Interviewer: How does a nanobody grip a site where greasy helical side chains lie among charged groups and polar loops? The target is a YdhG-like domain-containing protein from Rhodobacterales.

Target: MSEGVSSFADTQPMPDLPDDIQTQVKKWPAPAQAHFTALRGIVHEVAQRAEIGGLTETLKWGQPSWLPTRPRIGSTLRCDWHETAPQRLSLYVHCQTTLAETMRTLYPGAFAYEGNRALHLALDAPLPEATIDHCALLTLTYHRKSA

Starting nanobody: QVQLQESGGGLVQAGGSLRLSCAASGNVSKIFLTGWYRQAPGKERELVASILYNGVTNYADSVKGRFTISRDNAKNTVYLQMNSLKPEDTAVYYCAASSNYWILGLGRSESEYDYWGQGTQVTVSS

Structure prediction before any mutation:
Amino acid sequence: MSEGVSSFADTQPMPDLPDDIQTQVKKWPAPAQAHFTALRGIVHEVAQRAEIGGLTETLKWGQPSWLPTRPRIGSTLRCDWHETAPQRLSLYVHCQTTLAETMRTLYPGAFAYEGNRALHLALDAPLPEATIDHCALLTLTYHRKSA
Amino acid sequence: QVQLQESGGGLVQAGGSLRLSCAASGNVSKIFLTGWYRQAPGKERELVASILYNGVTNYADSVKGRFTISRDNAKNTVYLQMNSLKPEDTAVYYCAASSNYWILGLGRSESEYDYWGQGTQVTVSS
């Protein structure tokens, strides 16, 4: 009896980075690019583990963004670096969700929080990968949270 | 369903050590948070330590520096290493688990836990 993988069609392989996102991210300083690369890996791994059925990567207002492809699964996570704050990388969640409030409650020291939407990361410190894994899970499954 | 079985309790002299184990069985892939609680006679049950799926831990102030929570995913077992034990640590110790990743208190509230073990007695003599 063969142990062959019979569900290859159910796996969502990590796609190549879209050209428009790559072009935008290449404008960022090297530390921001490194953080973005690590962040993207976590987001895709979380999306696969949470079985959200696909992840759409696009630019929103010039900012890389991740959203479940299927409706009513989760909320958008965005990432941006801007020259006015060159020492940080910013994550954004939708301001009308409870996501930023939830993350602040769970991880009050992990990010510099701004309002109900922004989580700021220092570029001179390691990416807090364990914390980001949970935050991505909350974001990408936001509309599934009470099954 | 998830079932939790504590072990490792017993009688120990003050200053000694014990390691408690919480073995999980059943639908263990659903476990997102595991915590240890304790209840001394006449007192309310209180959090001792908790560990999230991503390795984030929390400790009660009274045990920081003395107790360590850890997890062995291969054995589906969470441990509480208790060092420098004091008579005040005497209690029934309970393992608890949650399958909910929207855990705003990081396991500091009993209401966040879906499953509870039967408890194991720890007695620290002076």
């Amino acid at each position: 009896m063969s142990e062959g993988v019979s569900s290859f069609a159910d796996t969502q392989p990590m796609p190549d980075l879209p050209d428009d996102i790559q072009t935008q991210v290449k404008k960022w300083p090297a530390p921001a690019q490194a953080h973005f690369t690590a962040l993207r890996g976590i987001v895709h791994e979380v999306a696969q583990r949470a079985e959200i059925g696909g992840l759409t990567e696009t630019l929103k207002w010039g900012q890389p963004s991740w959203l479940p492809t299927r409706p009513r699964i989760g909320s958008t996570l965005r990432c941006d670096w801007h020259e006015t704050a060159p020492q940080r990388l910013s994550l954004y969640v939708h301001c009308q969700t409870t996501l930023a409030e939830t993350m602040r409650t769970l991880y009050p020291g992990a990010f510099a929080y701004e309002g109900n939407r922004a989580l700021h990361l220092a570029l001179d410190a390691p990416l807090p990968e364990a914390t980001i894994d949970h935050c991505a899970l909350l974001t990408l499954t936001y509309h599934r949270k009470s099954a | 369903q998830v079932q939790l079985q504590e072990s490792g309790g017993g009688l120990v002299q003050a200053g000694g050590s014990l390691r408690l184990s919480c073995a999980a069985s059943g639908n263990v892939s659903k476990i997102f948070l595991t915590g240890w609680y304790r209840q001394a006679p006449g007192k309310e049950r209180e959090l001792v330590a908790s560990i999230l799926y991503n390795g984030v831990t929390n400790y009660a102030d009274s045990v920081k520096g003395r107790f360590t929570i850890s997890r062995d995913n291969a054995k589906n077992t969470v441990y509480l290493q208790m060092n420098s034990l004091k008579p005040e640590d005497t209690a029934v110790y309970y393992c608890a688990a949650s399958s909910n990743y929207w855990i705003l208190g990081l396991g500091r509230s009993e209401s966040e836990y879906d499953y509870w073990g039967q408890g194991t007695q720890v007695t620290v003599s002076s």

Designer: It has to cover the nonpolar surface while finding partners for any polar groups it buries. All structures and binding outcomes here come from computation, not measurement. Numbering is sequential along each chain, without an antibody scheme.

Interviewer: The starting design is our reference. What about V56F, where CDR2's Val56 rests against target Tyr107?

Designer: Predicted binding is essentially unchanged, so Val56 stays. Phenylalanine meets the same tyrosine and finds no new partner.

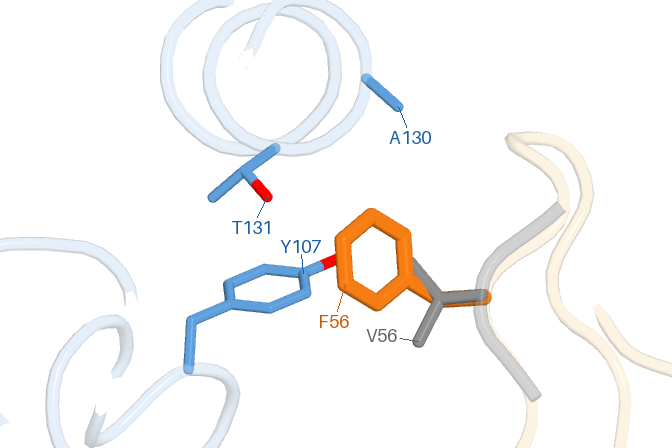
V56F near target Tyr107, Ala130 and Thr131, with the old side chain gray, the new one orange and target residues blue. Dashes in these pictures mark polar contacts in a single prediction; the text follows the consensus of the predictions, so the two can differ.

Interviewer: In CDR3, binder Leu106 lies against the target's own Leu106. What does L106I do?

Designer: It is predicted to bind worse and is dropped. Isoleucine only grazes that leucine, and binder Tyr101 loses hydrogen bonds to target His134 and Thr141. Branching nearer the backbone may unsettle the loop.

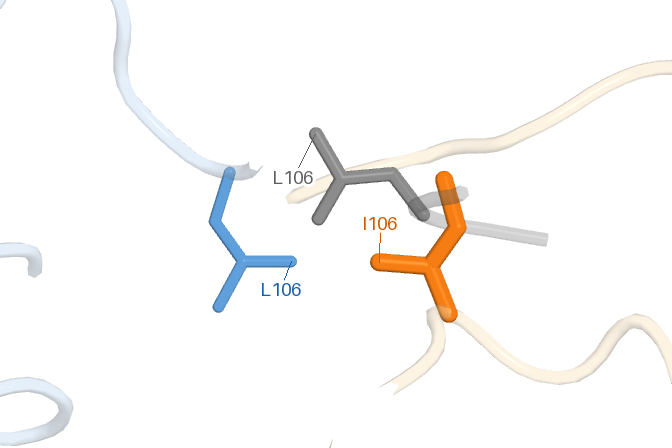
L106I beside target Leu106.

Interviewer: And V28I/S99K/Y101R/L106W? Binder Val28 in CDR1 and Ser99 in CDR3 lack steady contacts. Tyr101 has those hydrogen bonds and covers target Leu137 and Leu138, while Leu106 meets its namesake.

Designer: This variant is predicted to bind better and becomes the reference. In a shifted pose, Arg101 keeps tyrosine's contacts and adds hydrogen bonds to the target backbone at Thr141, Arg144 and Ser146. Trp106 covers target Leu106 and Tyr107 and bonds to the leucine's backbone. Ile28 meets target Ser2, and Lys99 brushes Ala147. The longer reach at 101 and 106 plausibly helps, but this variant cannot apportion credit.

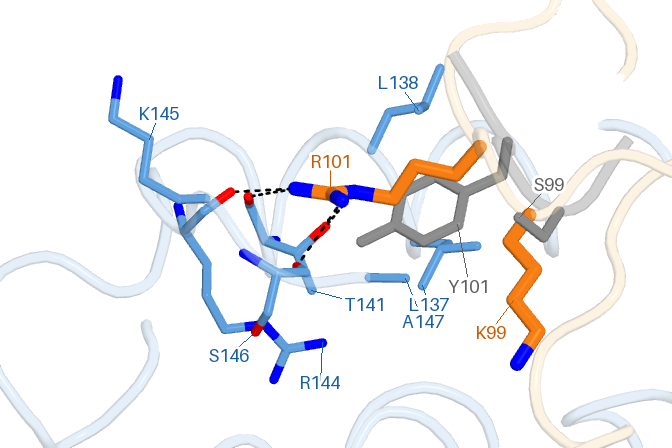
Y101R and S99K near target Leu137, Leu138, Thr141 and Arg144 through Ala147.

Interviewer: What happens with R101V, given arginine's contacts from target His134 to Ser146?

Designer: Predicted binding is much weaker, so Arg101 stays. The pose moves, and valine retains only its backbone bond to His134 and packing on Leu137. It is presumably too short for the target's tail, and its side chain cannot donate hydrogen bonds.

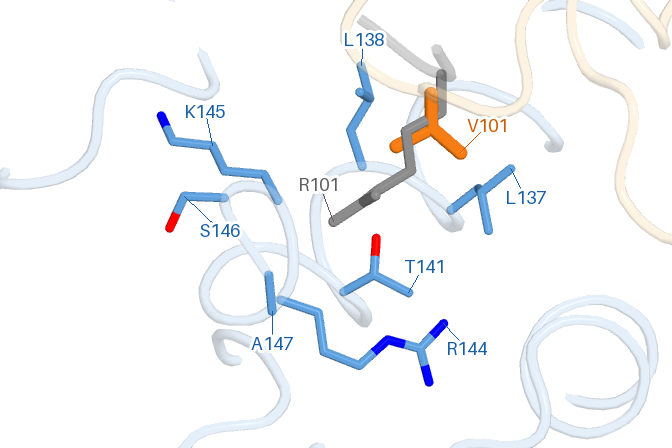
R101V near target Leu137, Thr141, Arg144 and Ser146.

Interviewer: Consider I28W/T34K/L52F/W106Q. Binder Ile28 touches target Ser2, Thr34 has no steady partner, CDR2's Leu52 meets His134, and Trp106 covers Leu106 and Tyr107.

Designer: That is computed to be strongly unfavorable and is discarded. The pose changes, and neither Trp28 nor Lys34 makes steady contact, though Phe52 still meets His134. Gln106 keeps the backbone bond but loses the packing, one possible cause among several.

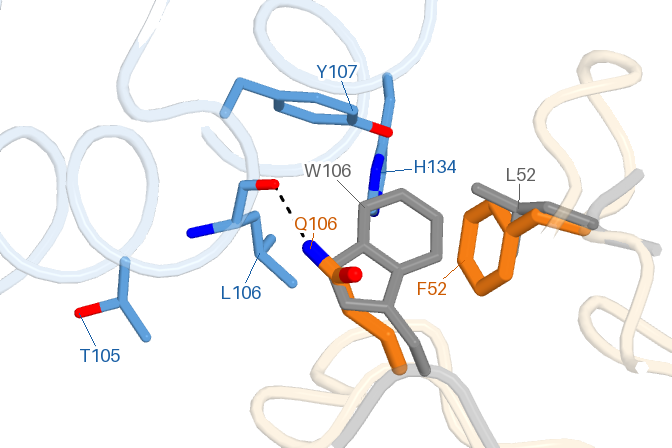
W106Q and L52F near target Leu106, Tyr107 and His134.

Interviewer: I28V/R101Y/W102N/W106L restores three starting residues and replaces CDR3's Trp102, which sits against target Leu99, Thr102, Leu138 and Tyr142. How does it fare?

Designer: It is predicted to bind far worse, so the reference stands. The binder shifts, Val28 loses target Ser2, and Leu106 loses Tyr107. Tyr101 and Asn102 both bond to target Arg144, but asparagine abandons tryptophan's largely nonpolar patch. That probably costs something, though the reversions confound it.

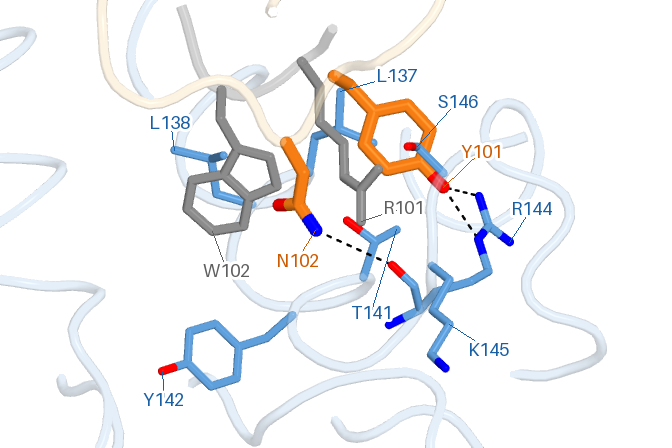
R101Y and W102N near target Leu138, Thr141, Tyr142 and Arg144.

Interviewer: What about I31L, where CDR1's Ile31 only brushes target Gly4?

Designer: It is predicted to be very damaging and is rejected. Leucine has no steady target contact, the pose shifts, and binder Leu52 leaves target His134. So faint an original contact hardly explains this; isoleucine may support the loop's shape.

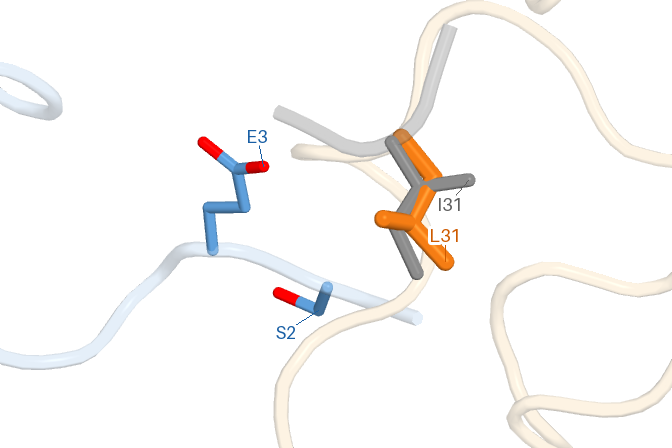
I31L near target Ser2 and Glu3.

Interviewer: Take S29T/N54S/R101Y/I103D. Binder Ser29 grazes target Glu3 and Gly4, Asn54 rests on Ala130 and bonds to its backbone, Arg101 reaches the tail, and Ile103 skims Leu106.

Designer: Predicted binding is far weaker, and nothing is kept. No reliable pose emerges, so new contacts cannot be read. Losing arginine's bonds or placing a charge near leucine could each contribute.

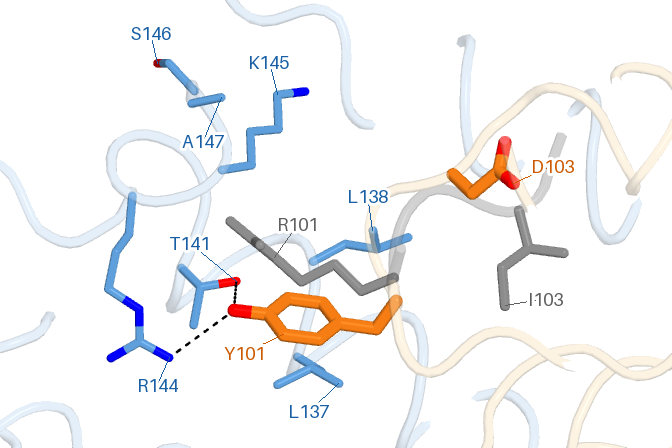
R101Y and I103D, with target Leu137, Leu138, Thr141 and Arg144 through Ala147.

Interviewer: And I28V/R101Y/W102F/W106L, the same three reversions with phenylalanine replacing the tryptophan on target Leu99, Thr102, Leu138 and Tyr142?

Designer: It is computed to be highly unfavorable and is set aside. In the altered pose, Phe102 lies on target Thr141 and Arg144, and Tyr101 scarcely reaches Leu137. Binder Lys30 gains a salt bridge to target Glu51. Aromatic character alone may not hold the original patch, though again the reversions cloud the comparison.

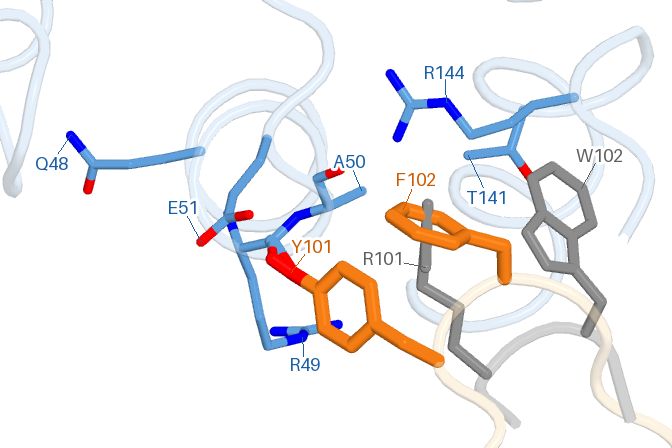
R101Y and W102F, with the old binder laid onto the new pose, near target Glu51, Thr141 and Arg144.

Interviewer: What of S29T/N54R/I103V/L104A? Binder Ser29 skims target Glu3 and Gly4, Asn54 bonds to Ala130, and CDR3's Ile103 grazes target Leu106 while Leu104 rests on it.

Designer: This variant is predicted to bind much worse and is dropped. Its placement is too uncertain to describe. Arginine might crowd asparagine's spot, and the smaller CDR3 residues offer less nonpolar surface, but neither effect is isolated.

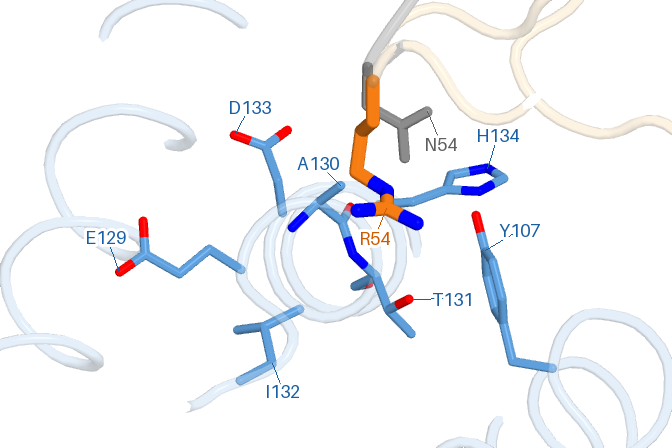
N54R, with the variant laid onto the earlier design's pose, near target Tyr107, Ala130 and Asp133.

Interviewer: How about R101H, at the arginine bonded to the target backbone at Thr141, Arg144 and Ser146?

Designer: Predicted binding is far weaker, and arginine remains. Histidine still covers target Leu137 and Leu138 and bonds to His134 and Thr141, but those three backbone bonds vanish. The pose shifts, and binder Trp106 loses its hydrogen bond too. Together with valine, this suggests the position needs arginine's reach and multiple donors.

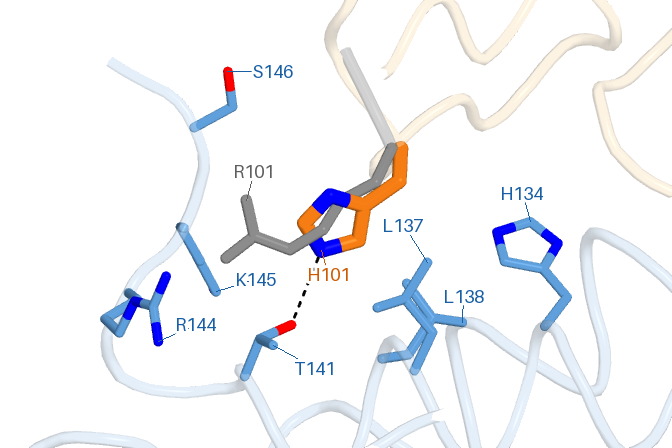
R101H near target His134, Leu137, Thr141, Arg144 and Ser146.

Interviewer: CDR1's Phe32 leans on target Leu137. What does F32Y do?

Designer: It is predicted to be advantageous and joins the reference. The ring stays on Leu137, while binder Arg101 gains packing on target Thr141 and Leu52 leaves His134. The added hydroxyl shows no steady partner here, so the contacts don't clearly explain the gain.

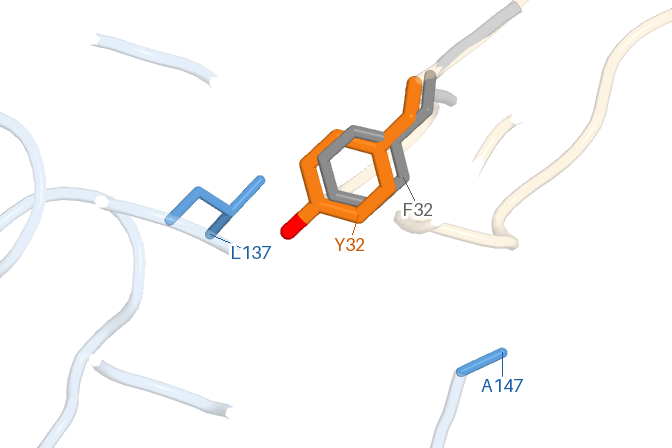
F32Y near target Leu137 and Ala147.

Interviewer: And K30Q? CDR1's Lys30 now pairs with target Glu51 but also sits near the positive Arg144.

Designer: It is predicted to be tolerated, without a gain, so lysine stays. Glutamine bonds to the backbone of target Ala50. Giving up an attraction and a repulsion together may roughly cancel out.

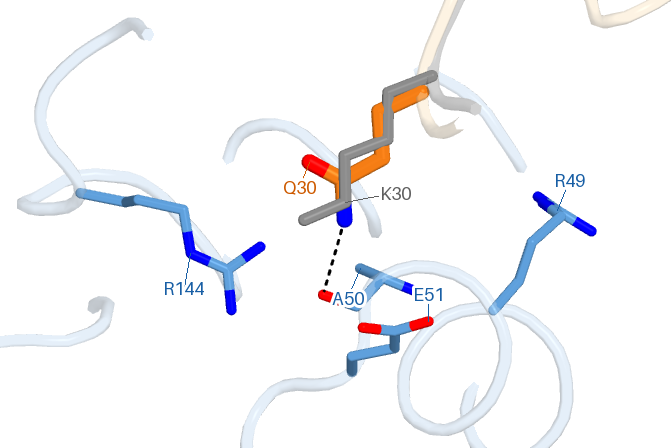
K30Q near target Ala50, Glu51 and Arg144.

Interviewer: CDR2's Tyr53 hydrogen-bonds to target Asp133 and the backbone there and at His134, and lies against His134 and Leu137. What about Y53H?

Designer: That is computed to be very unfavorable, and tyrosine is retained. The model finds no dependable pose. Histidine probably cannot span the distance that lets tyrosine pack with its ring and bond with its hydroxyl.

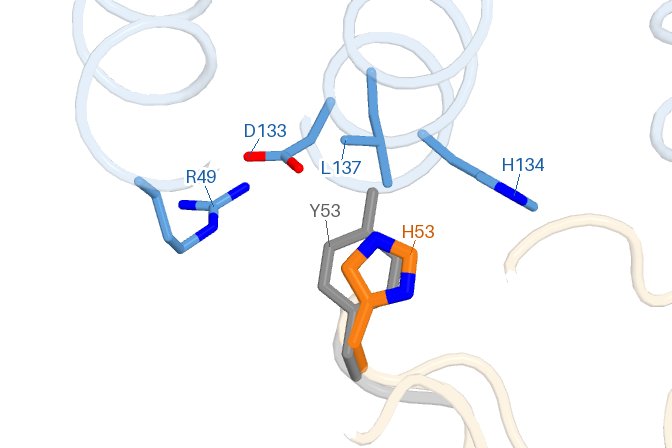
Y53H, with the variant laid onto the earlier design's pose, near target Asp133, His134 and Leu137.

Interviewer: What does V56F do in this reference, where binder Val56 only grazes target Ala130?

Designer: It is predicted to bind better and is kept. Phenylalanine settles against target Tyr107 and Ala130. Earlier, valine already reached Tyr107; in this pose it falls short, so the larger ring probably has a gap to fill.

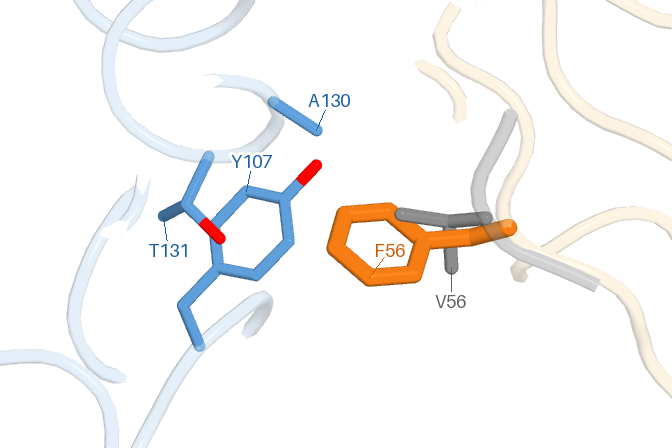
V56F near target Tyr107, Ala130 and Thr131.

Interviewer: Which design is best overall?

Designer: That one, carrying V28I/F32Y/V56F/S99K/Y101R/L106W. It is predicted to bind far better than the start, with a confidently modelled interface in which Tyr32 also bonds to the backbone of target Ala147.

Final nanobody: QVQLQESGGGLVQAGGSLRLSCAASGNISKIYLTGWYRQAPGKERELVASILYNGFTNYADSVKGRFTISRDNAKNTVYLQMNSLKPEDTAVYYCAASKNRWILGWGRSESEYDYWGQGTQVTVSS

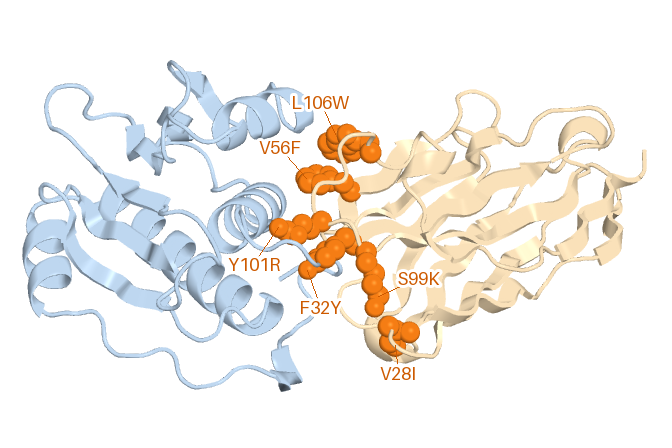
The whole final complex, with the target pale blue, the binder pale orange and side chains differing from the start as orange spheres.

Interviewer: So what does this target want from a binder?

Designer: The predictions favor arginine at binder position 101, crossing target Leu137 and Leu138 to bond with the tail's backbone, and tyrosine at 53, against Asp133 and His134. They favor tyrosine at 32 on Leu137 and, depending on the pose, phenylalanine at 56 on Tyr107.

Less directly, since these change only in combinations, they support binder Trp102 on the patch around target Leu138, Trp106 over target Leu106 and Tyr107, and Asn54 at Ala130. Binder position 30 accepts lysine or glutamine. The predictions argue against shortening 101 or 53, and against assuming that leucine and isoleucine are interchangeable, even at a position like 31 that hardly meets the target.